Nanobody design against a bacterial DUF2283 domain-containing protein

The site on this DUF2283 domain-containing protein posed a problem of mixed chemistry. Its strands and loops set charged side chains and exposed backbone beside leucines and isoleucines, so a binder had to cover nonpolar surface while finding partners for the polar groups it shielded from water.

Target sequence: MMKVRYNREADIATLELNSKKIDHAQEAQNIIIHFSKDDEPVLLEILNASEFLTGITKATIRSTKEKAVKL

Starting nanobody (VHH): QVQLQESGGGLVQPGGSLRLSCAASGLTFDDYNFGWFRQAPGKEREFVAMILWVNDDTDYADSVKGRFTISRDNGKNTVYLQMDSLKPEDTAVYYCAASASVAYYLRNPSDYDSWGQGTQVTVSS

The predicted pose of the binder on its target:
Amino acid sequence: MMKVRYNREADIATLELNSKKIDHAQEAQNIIIHFSKDDEPVLLEILNASEFLTGITKATIRSTKEKAVKL
Amino acid sequence: QVQLQESGGGLVQPGGSLRLSCAASGLTFDDYNFGWFRQAPGKEREFVAMILWVNDDTDYADSVKGRFTISRDNGKNTVYLQMDSLKPEDTAVYYCAASASVAYYLRNPSDYDSWGQGTQVTVSS
């Protein structure tokens, strides 16, 4: 079962995908994906999550066509 | 403001046991990861143990595996380090540390955002 958490103090959003033990991670920009030993995704961390969510909100408000929104 | 306060240090004989506590305030305890580090005179601060908020997953330095156990009590906002089968080599100042992210595997001091002031553990006859 998927769980979403937000640490307001650190501005980190997390998505728990399952309960397996974290073994290794891959990072791209402000997104970190943690994997189990058998390479199954376990936890997603989004750093600076407020900027990410602001961007999504602006896009949903301002455009009926998909395009990037400048933050 | 995040504050970490260690307690429970002291003098103990080789083979003895000691339990350290780290009381945390100024943070949403359940959303943080914690670690224990130690520093002997003239040496660099070294990793001892860590516990993640996600599933309370733990990891230990090889030198303490099987002897030390890290745990957390979210109801008391406290992290513990149970130290059994203590050796003179375990003599050090022990520090509690906190981090909101697991991105750096939490084995290096630079991976942690907040630190306590330390508690002395001395293992001597």
């Amino acid at each position: 079962m998927m769980k979403v958490r937000y640490n307001r103090e650190a501005d980190i959003a997390t998505l728990e995908l399952n309960s397996k033990k974290i073994d290794h991670a891959q990072e791209a920009q402000n997104i970190i994906i943690h994997f189990s030993k058998d390479d199954e995704p376990v936890l997603l961390e989004i750093l600076n999550a407020s900027e990410f969510l602001t961007g999504i909100t602006k896009a949903t408000i301002r455009s009926t066509k998909e395009k990037a929104v400048k933050l | 403001q995040v504050q970490l306060q260690e307690s429970g240090g002291g003098l103990v004989q080789p083979g003895g046991s000691l339990r350290l506590s780290c009381a945390a305030s100024g943070l949403t305890f359940d959303d943080y990861n914690f670690g224990w580090f130690r520093q002997a005179p003239g040496k660099e601060r070294e990793f001892v143990a860590m516990i993640l908020w996600v599933n309370d997953d733990t990891d230990y330095a090889d030198s303490v595996k099987g002897r030390f156990t890290i745990s957390r009590d979210n109801g008391k906002n406290t992290v513990y380090l149970q130290m059994d089968s203590l050796k003179p080599e375990d003599t050090a100042v022990y520090y509690c540390a906190a981090s909101a992210s697991v991105a750096y595997y939490l084995r290096n001091p630079s991976d942690y955002d907040s630190w306590g002031q330390g508690t002395q553990v001395t293992v001597s006859s």

All structures and outcomes here came from computation, and none was checked by experiment. Numbering is sequential along each chain and follows no antibody scheme.

In the starting model, the nanobody's CDR1 loop met target R5, N7 and E9. CDR2 laid W53 across the strands and reached target S19, K21 and I22, while CDR3 engaged target H24, A25, H34 and E45. Each step introduced several mutations into the parent, the best nanobody up to that point.

Step 1. L27M with V102G was disfavored by the calculation. In the parent, L27 only grazed target E9, whereas V102 rested against target H34 and E45 and hydrogen-bonded to the latter through its backbone. Glycine removes that packing surface and loosens a loop, a plausible cause, but the variant had no reliable pose in which to check it.

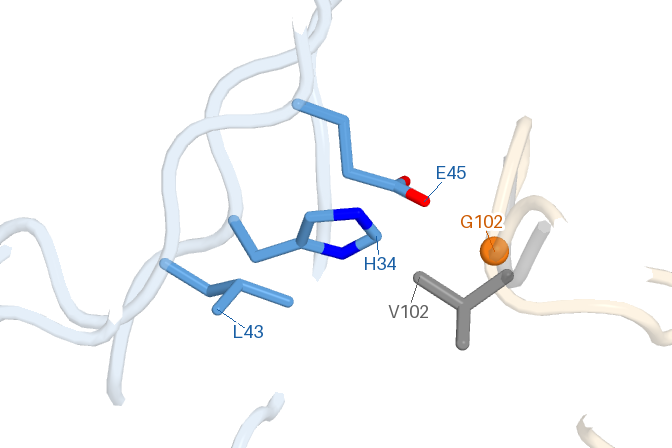
V102G is shown near target H34, L43 and E45, with the old side chain gray, the new one orange and target residues blue. In every panel, a dashed line is a polar contact in that particular model; the text goes by what most predictions agree on, which may be fewer bonds.

Step 2. L27W and L52R gave a poorer predicted binder. Both leucines had been marginal contacts, L27 with target E9 and L52 with target I22. The new complex could not be modelled with confidence, and such slight original contacts did not explain the loss.

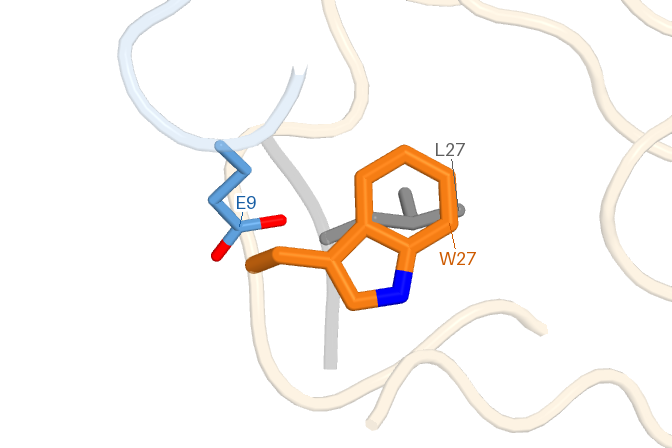
L27W is shown beside target E9.

Step 3. With D30N, Y32W and Y105E, predicted affinity decreased. The backbone of D30 had bonded to target R5, Y32 had bonded to target E9, and Y105 had met target H24 and the backbone of A25. Tryptophan lacks the tyrosine hydroxyl, which may have cost the bond to target E9, although the new arrangement was uncertain.

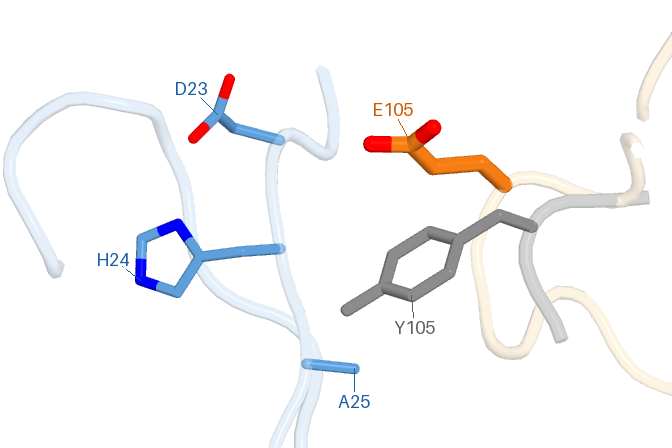
Y105E is shown with target D23, H24 and A25.

Step 4. T58S, S101G and A103W weakened the modelled interaction. T58 had made a backbone hydrogen bond to target K21, S101 had bonded to target E45, and A103 had brushed target I32, H34 and E45. No dependable pose emerged. Removing a hydroxyl next to a carboxylate was one possible cost, inseparable from the other mutations.

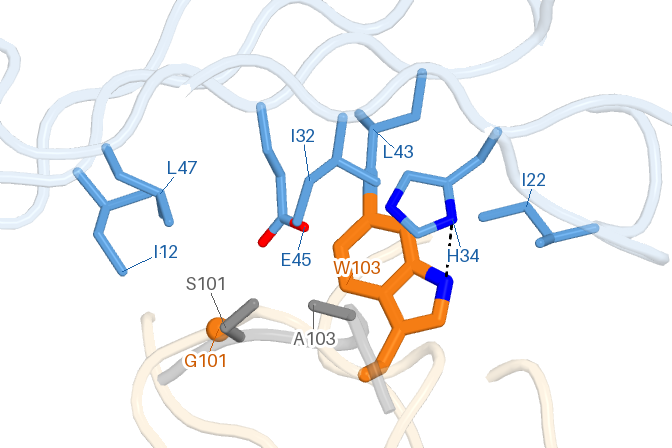
A103W and S101G are shown among target I12, I32, H34, E45 and L47.

Step 5. The pair T28A and N55L was strongly disfavored by the calculation. T28 had held target E9 through both backbone and side chain, and N55 had lain against target S19 and bonded to its backbone. Neither new side chain can form a hydrogen bond, which may explain why the variant found no convincing position.

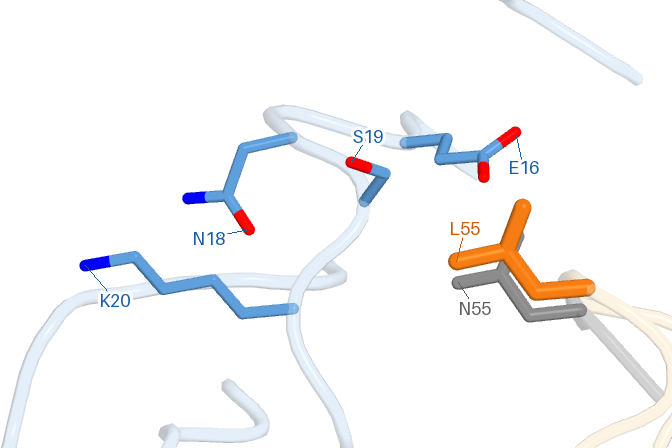
N55L is shown near target E16, N18, S19 and K20.

Step 6. Y32E, S101Y and Y105G produced a much poorer predicted binder. Y32 and S101 had bonded to target E9 and E45 respectively, and Y105 had leaned on target H24. Without a trustworthy model, the causes could only be inferred: glutamate at 32 would face another acid, and tyrosine at 101 would carry its hydroxyl far beyond serine's reach.

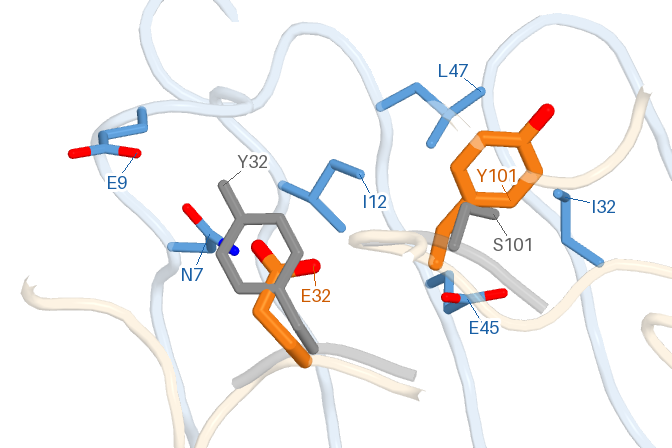
S101Y and Y32E are shown with target N7, E9, I12 and E45.

Step 7. After L27K, N55T and A100D, predicted affinity decreased sharply. L27 had skimmed target E9, N55 had bonded to the backbone of target S19, and A100 had sat lightly against target N7, A10, I12 and E45. The binding mode was unresolved. Aspartate may have been repelled by the nearby glutamates, and threonine may have been too short to replace asparagine.

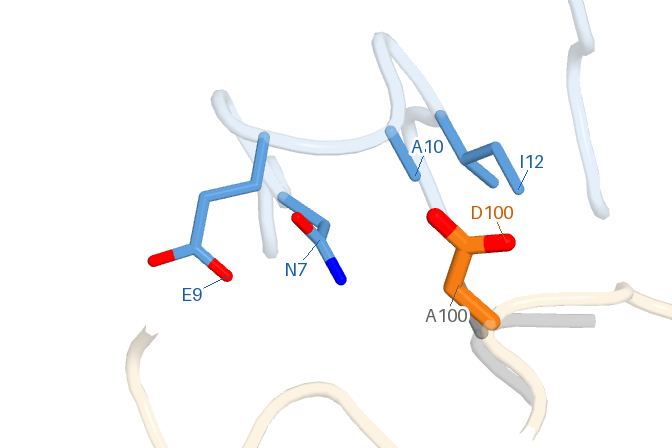
A100D, with the variant laid onto the parent's pose, is shown near target N7, E9, A10 and I12.

Step 8. L27K, T28K and T58W made the modelled interaction weaker. Lysines near target E9 might seem complementary, but T28 had already formed hydrogen bonds there, as the T58 backbone had with target K21. A flexible charge was perhaps a poor substitute for a well-placed hydroxyl, though no firm pose supported that reading.

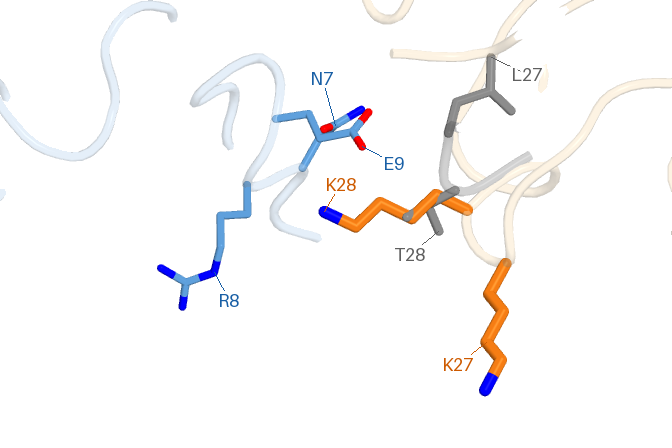
T28K and L27K are shown beside target N7, R8 and E9.

Step 9. The combination D31Y, Y32F and V102L was disfavored by the calculation. D31 had formed a salt bridge with target R5 and touched target N7, Y32 had bonded to target E9, and V102 had fitted against target H34 and E45. The variant could not be placed reliably. It lacked both a carboxylate and a hydroxyl used by CDR1, so leucine's own effect was unknown.

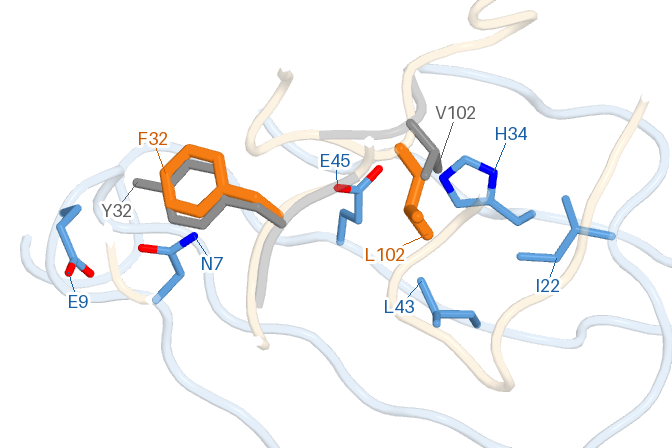
V102L and Y32F are shown with target N7, E9, H34, L43 and E45.

Step 10. D57K, T58D and S101N greatly weakened the modelled interaction. D57 had lain along target K21 and bonded to the backbone of target I22, while T58 and S101 had bonded to target K21 and E45 respectively. The new geometry was uncertain, but setting one lysine against another and losing the hydroxyl at 101 were both plausible penalties.

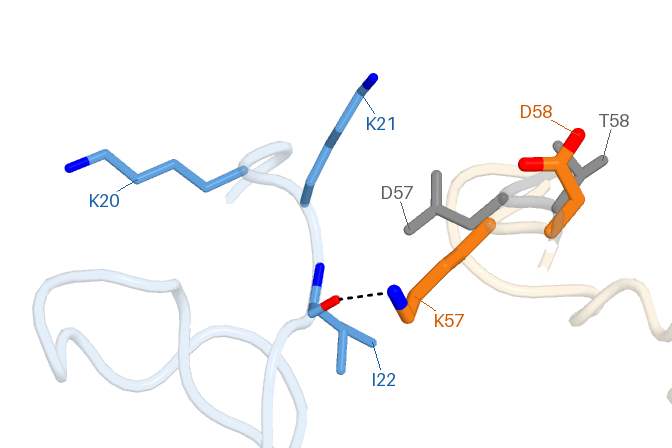
D57K and T58D are shown near target K20, K21 and I22.

Step 11. L27V with D31E yielded a poorer predicted binder. L27 had scarcely reached target E9, while D31 had paired with target R5 and rested on target N7. Glutamate keeps the charge but adds a methylene, so the salt bridge may have depended on length. No credible pose was obtained, and valine could also have contributed.

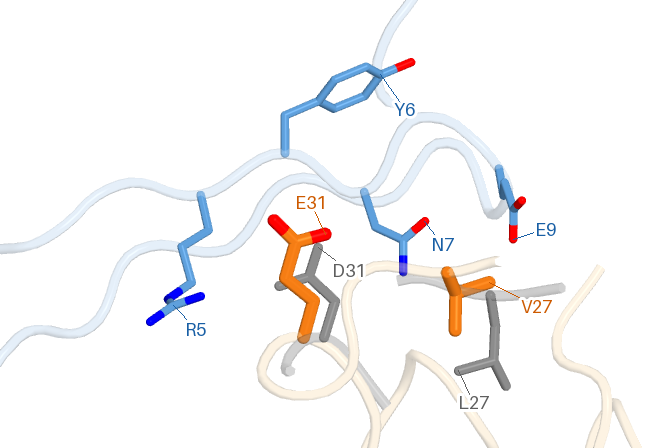
D31E and L27V are shown with target R5, Y6, N7 and E9.

Step 12. With D31F, W53N and D57V, predicted affinity decreased. W53 had spread over target R5, T14, E16 and L43, a surface too broad for asparagine. The other mutations removed the polar groups that had met target R5 and the backbone of target I22. Any of these losses could account for the unsettled model.

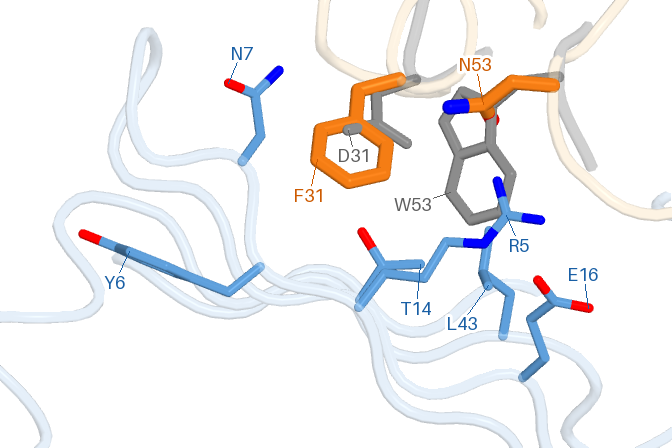
D31F and W53N are shown among target R5, N7, T14, E16 and L43.

Step 13. T28A, D30I and A100L were heavily disfavored by the calculation. T28 had bonded to target E9, the D30 backbone had bonded to target R5, and A100 had just reached target N7, A10, I12 and E45. Alanine removed a hydroxyl, and leucine may have crowded its neighbors, but the complex was too uncertain to tell.

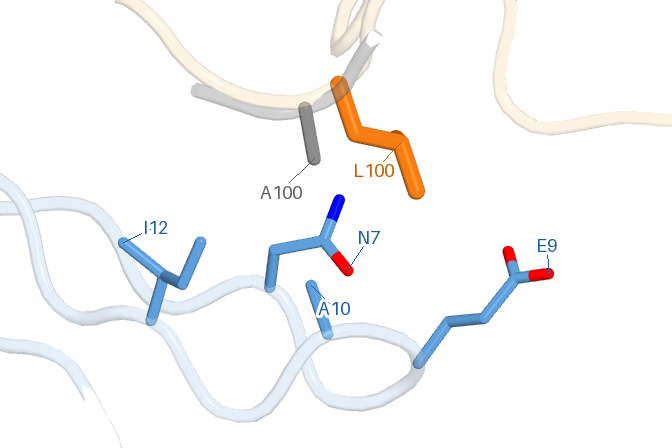
A100L is shown near target N7, E9, A10 and I12.

Step 14. Under N55D and T58L, the modelled interaction got weaker. N55 had bonded to the backbone of target S19, and T58 had used its own backbone to reach target K21. Aspartate cannot donate a side-chain hydrogen bond and would bring negative charge near target E16. In the absence of a reliable pose, both explanations stayed tentative.

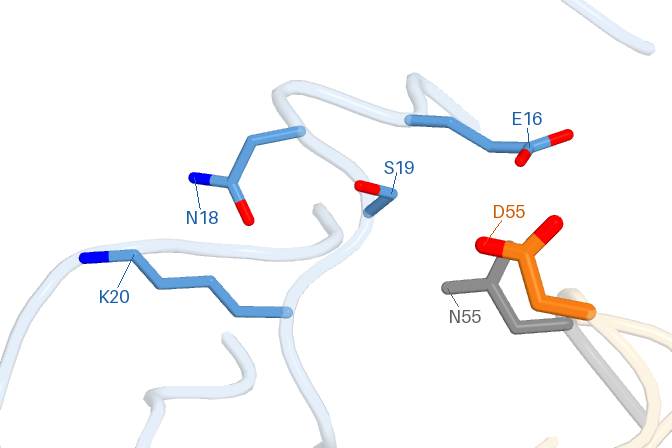
N55D is shown with target E16, N18, S19 and K20.

Step 15. D57Q, A103R and Y105N gave a much better predicted binder, which became the parent. Q57 kept the contact with target K21 and the bond to the backbone of target I22, and now also packed against that isoleucine. R103 lightly touched target A25, E45, L47, I32 and H34. N105 gave up tyrosine's contacts, N55 stopped packing against target S19, and T58 lost its bond to target K21. Glutamine's longer reach may have helped, but the contacts did not fully explain so large a gain.

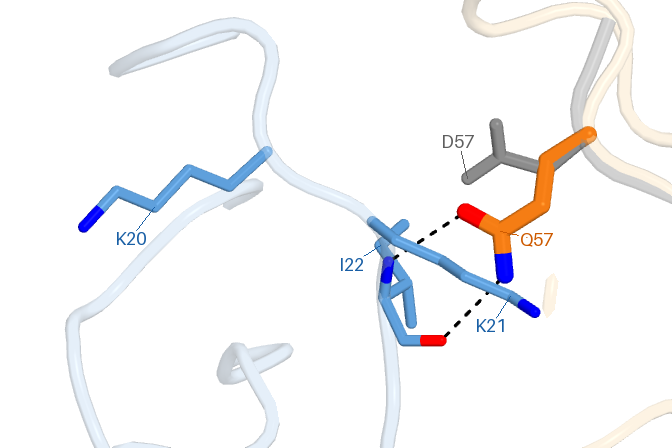
D57Q is shown beside target K20, K21 and I22.

Step 16. S101T, V102I and S110E left predicted affinity about the same, and the parent was retained. T101 lay against target I12 in place of serine's bond to target E45, I102 reproduced valine's contacts, and position 110 still had no lasting partner. N55 lost its bond to the backbone of target S19. Added nonpolar contact may have offset the lost hydrogen bonds.

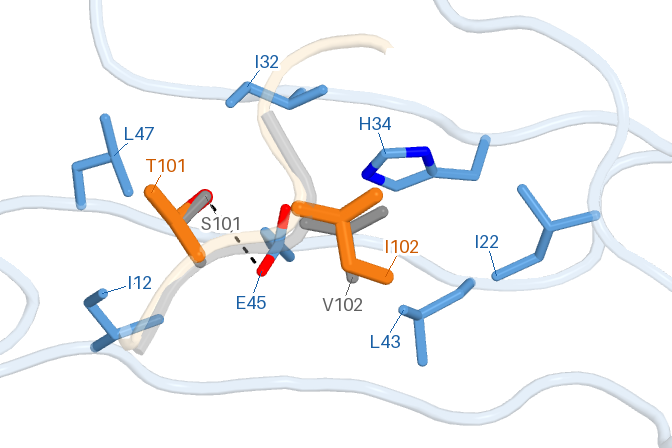
V102I and S101T are shown among target I12, H34, L43 and E45.

Step 17. V102I with D113A was favored by the calculation, and both were carried forward. I102 preserved the fit against target H34 and E45, including the backbone bond. Binder V54 shifted from target E16 to L43, and N55 lost its bond to target S19. Isoleucine adds a carbon while keeping valine's beta branch, possibly a fuller fit. However, it had brought no net gain in step 16, so D113A may have acted indirectly despite making no stable contact.

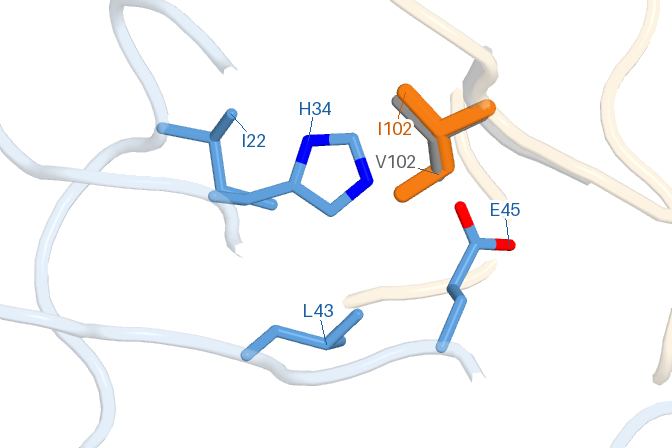
V102I is shown near target I22, H34, L43 and E45.

Step 18. With T28F, Y32F and I102W, predicted affinity decreased steeply. The phenylalanines removed the hydroxyls that had bonded to target E9, and tryptophan was probably too bulky for isoleucine's place against target H34 and E45. The variant had no well-defined pose, and the parent stood.

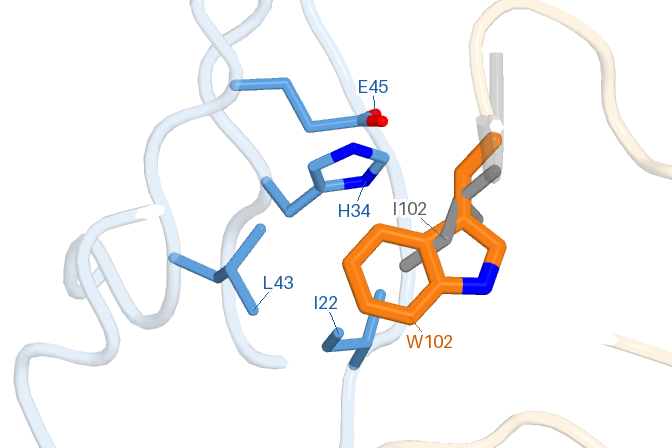
I102W is shown near target I22, H34, L43 and E45.

Step 19. S101T, Y104G and N105G strengthened the modelled interaction, and all were kept. T101 maintained serine's bond to target E45. G104 gave up tyrosine's packing against target A25 and E27, and position 105 remained out of steady contact. R103 now settled onto target E27 and L47, N55 regained its bond to the backbone of target S19, and V54 left target L43. The glycines may have given arginine the room and flexibility to reach the glutamate.

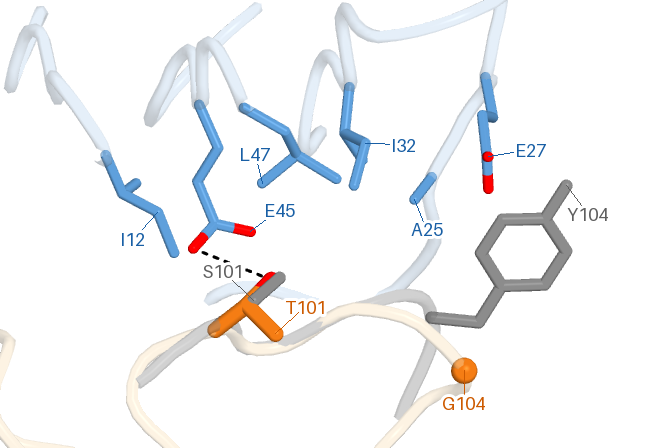
S101T and Y104G are shown with target I12, A25, E27, E45 and L47.

The design from step 19 was the best overall and a far better predicted binder than the start. It carried D57Q, S101T, V102I, A103R, Y104G, Y105G and D113A, and its interface was modelled with confidence.

Final nanobody: QVQLQESGGGLVQPGGSLRLSCAASGLTFDDYNFGWFRQAPGKEREFVAMILWVNDQTDYADSVKGRFTISRDNGKNTVYLQMDSLKPEDTAVYYCAASATIRGGLRNPSDYASWGQGTQVTVSS

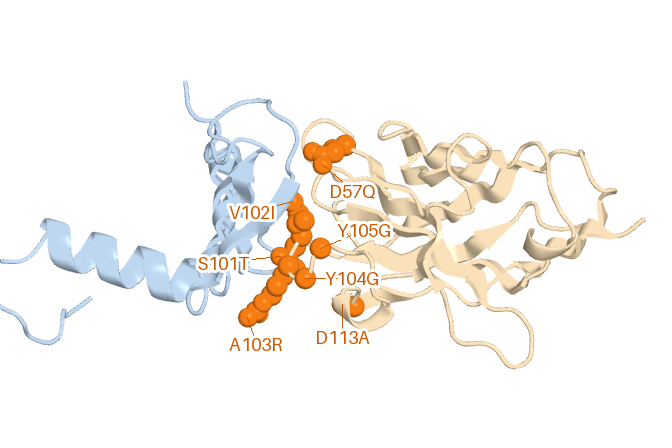
The whole final complex is shown with the target pale blue, the binder pale orange and side chains that differ from the start as orange spheres.

For this target, the predictions favored a polar CDR1, with the hydroxyls of T28 and Y32 on target E9, and the D30 backbone and D31 carboxylate on target R5. In CDR2 they favored a broad aromatic at 53 over target R5, T14 and L43, valine at 54 against target E16, and neutral amides at 55 and 57 for the backbone of target S19 and I22.

In CDR3, the preferred pattern was a small hydroxyl residue at 101 for target E45 and a beta-branched aliphatic at 102 against target H34 and E45. Arginine at 103, followed by two glycines, suited the site's mixed chemistry by forming a salt bridge with target E27 while covering target I32 and L47. The tyrosines at 104 and 105 were dispensable in that setting.

The calculation disfavored combinations that stripped or resized the polar groups of CDR1, replaced W53 or N55, enlarged A100, removed the hydroxyl at 101, put glycine, leucine or tryptophan at 102, or set like charges face to face. Because every step changed several residues, these preferences for individual positions remained inferences.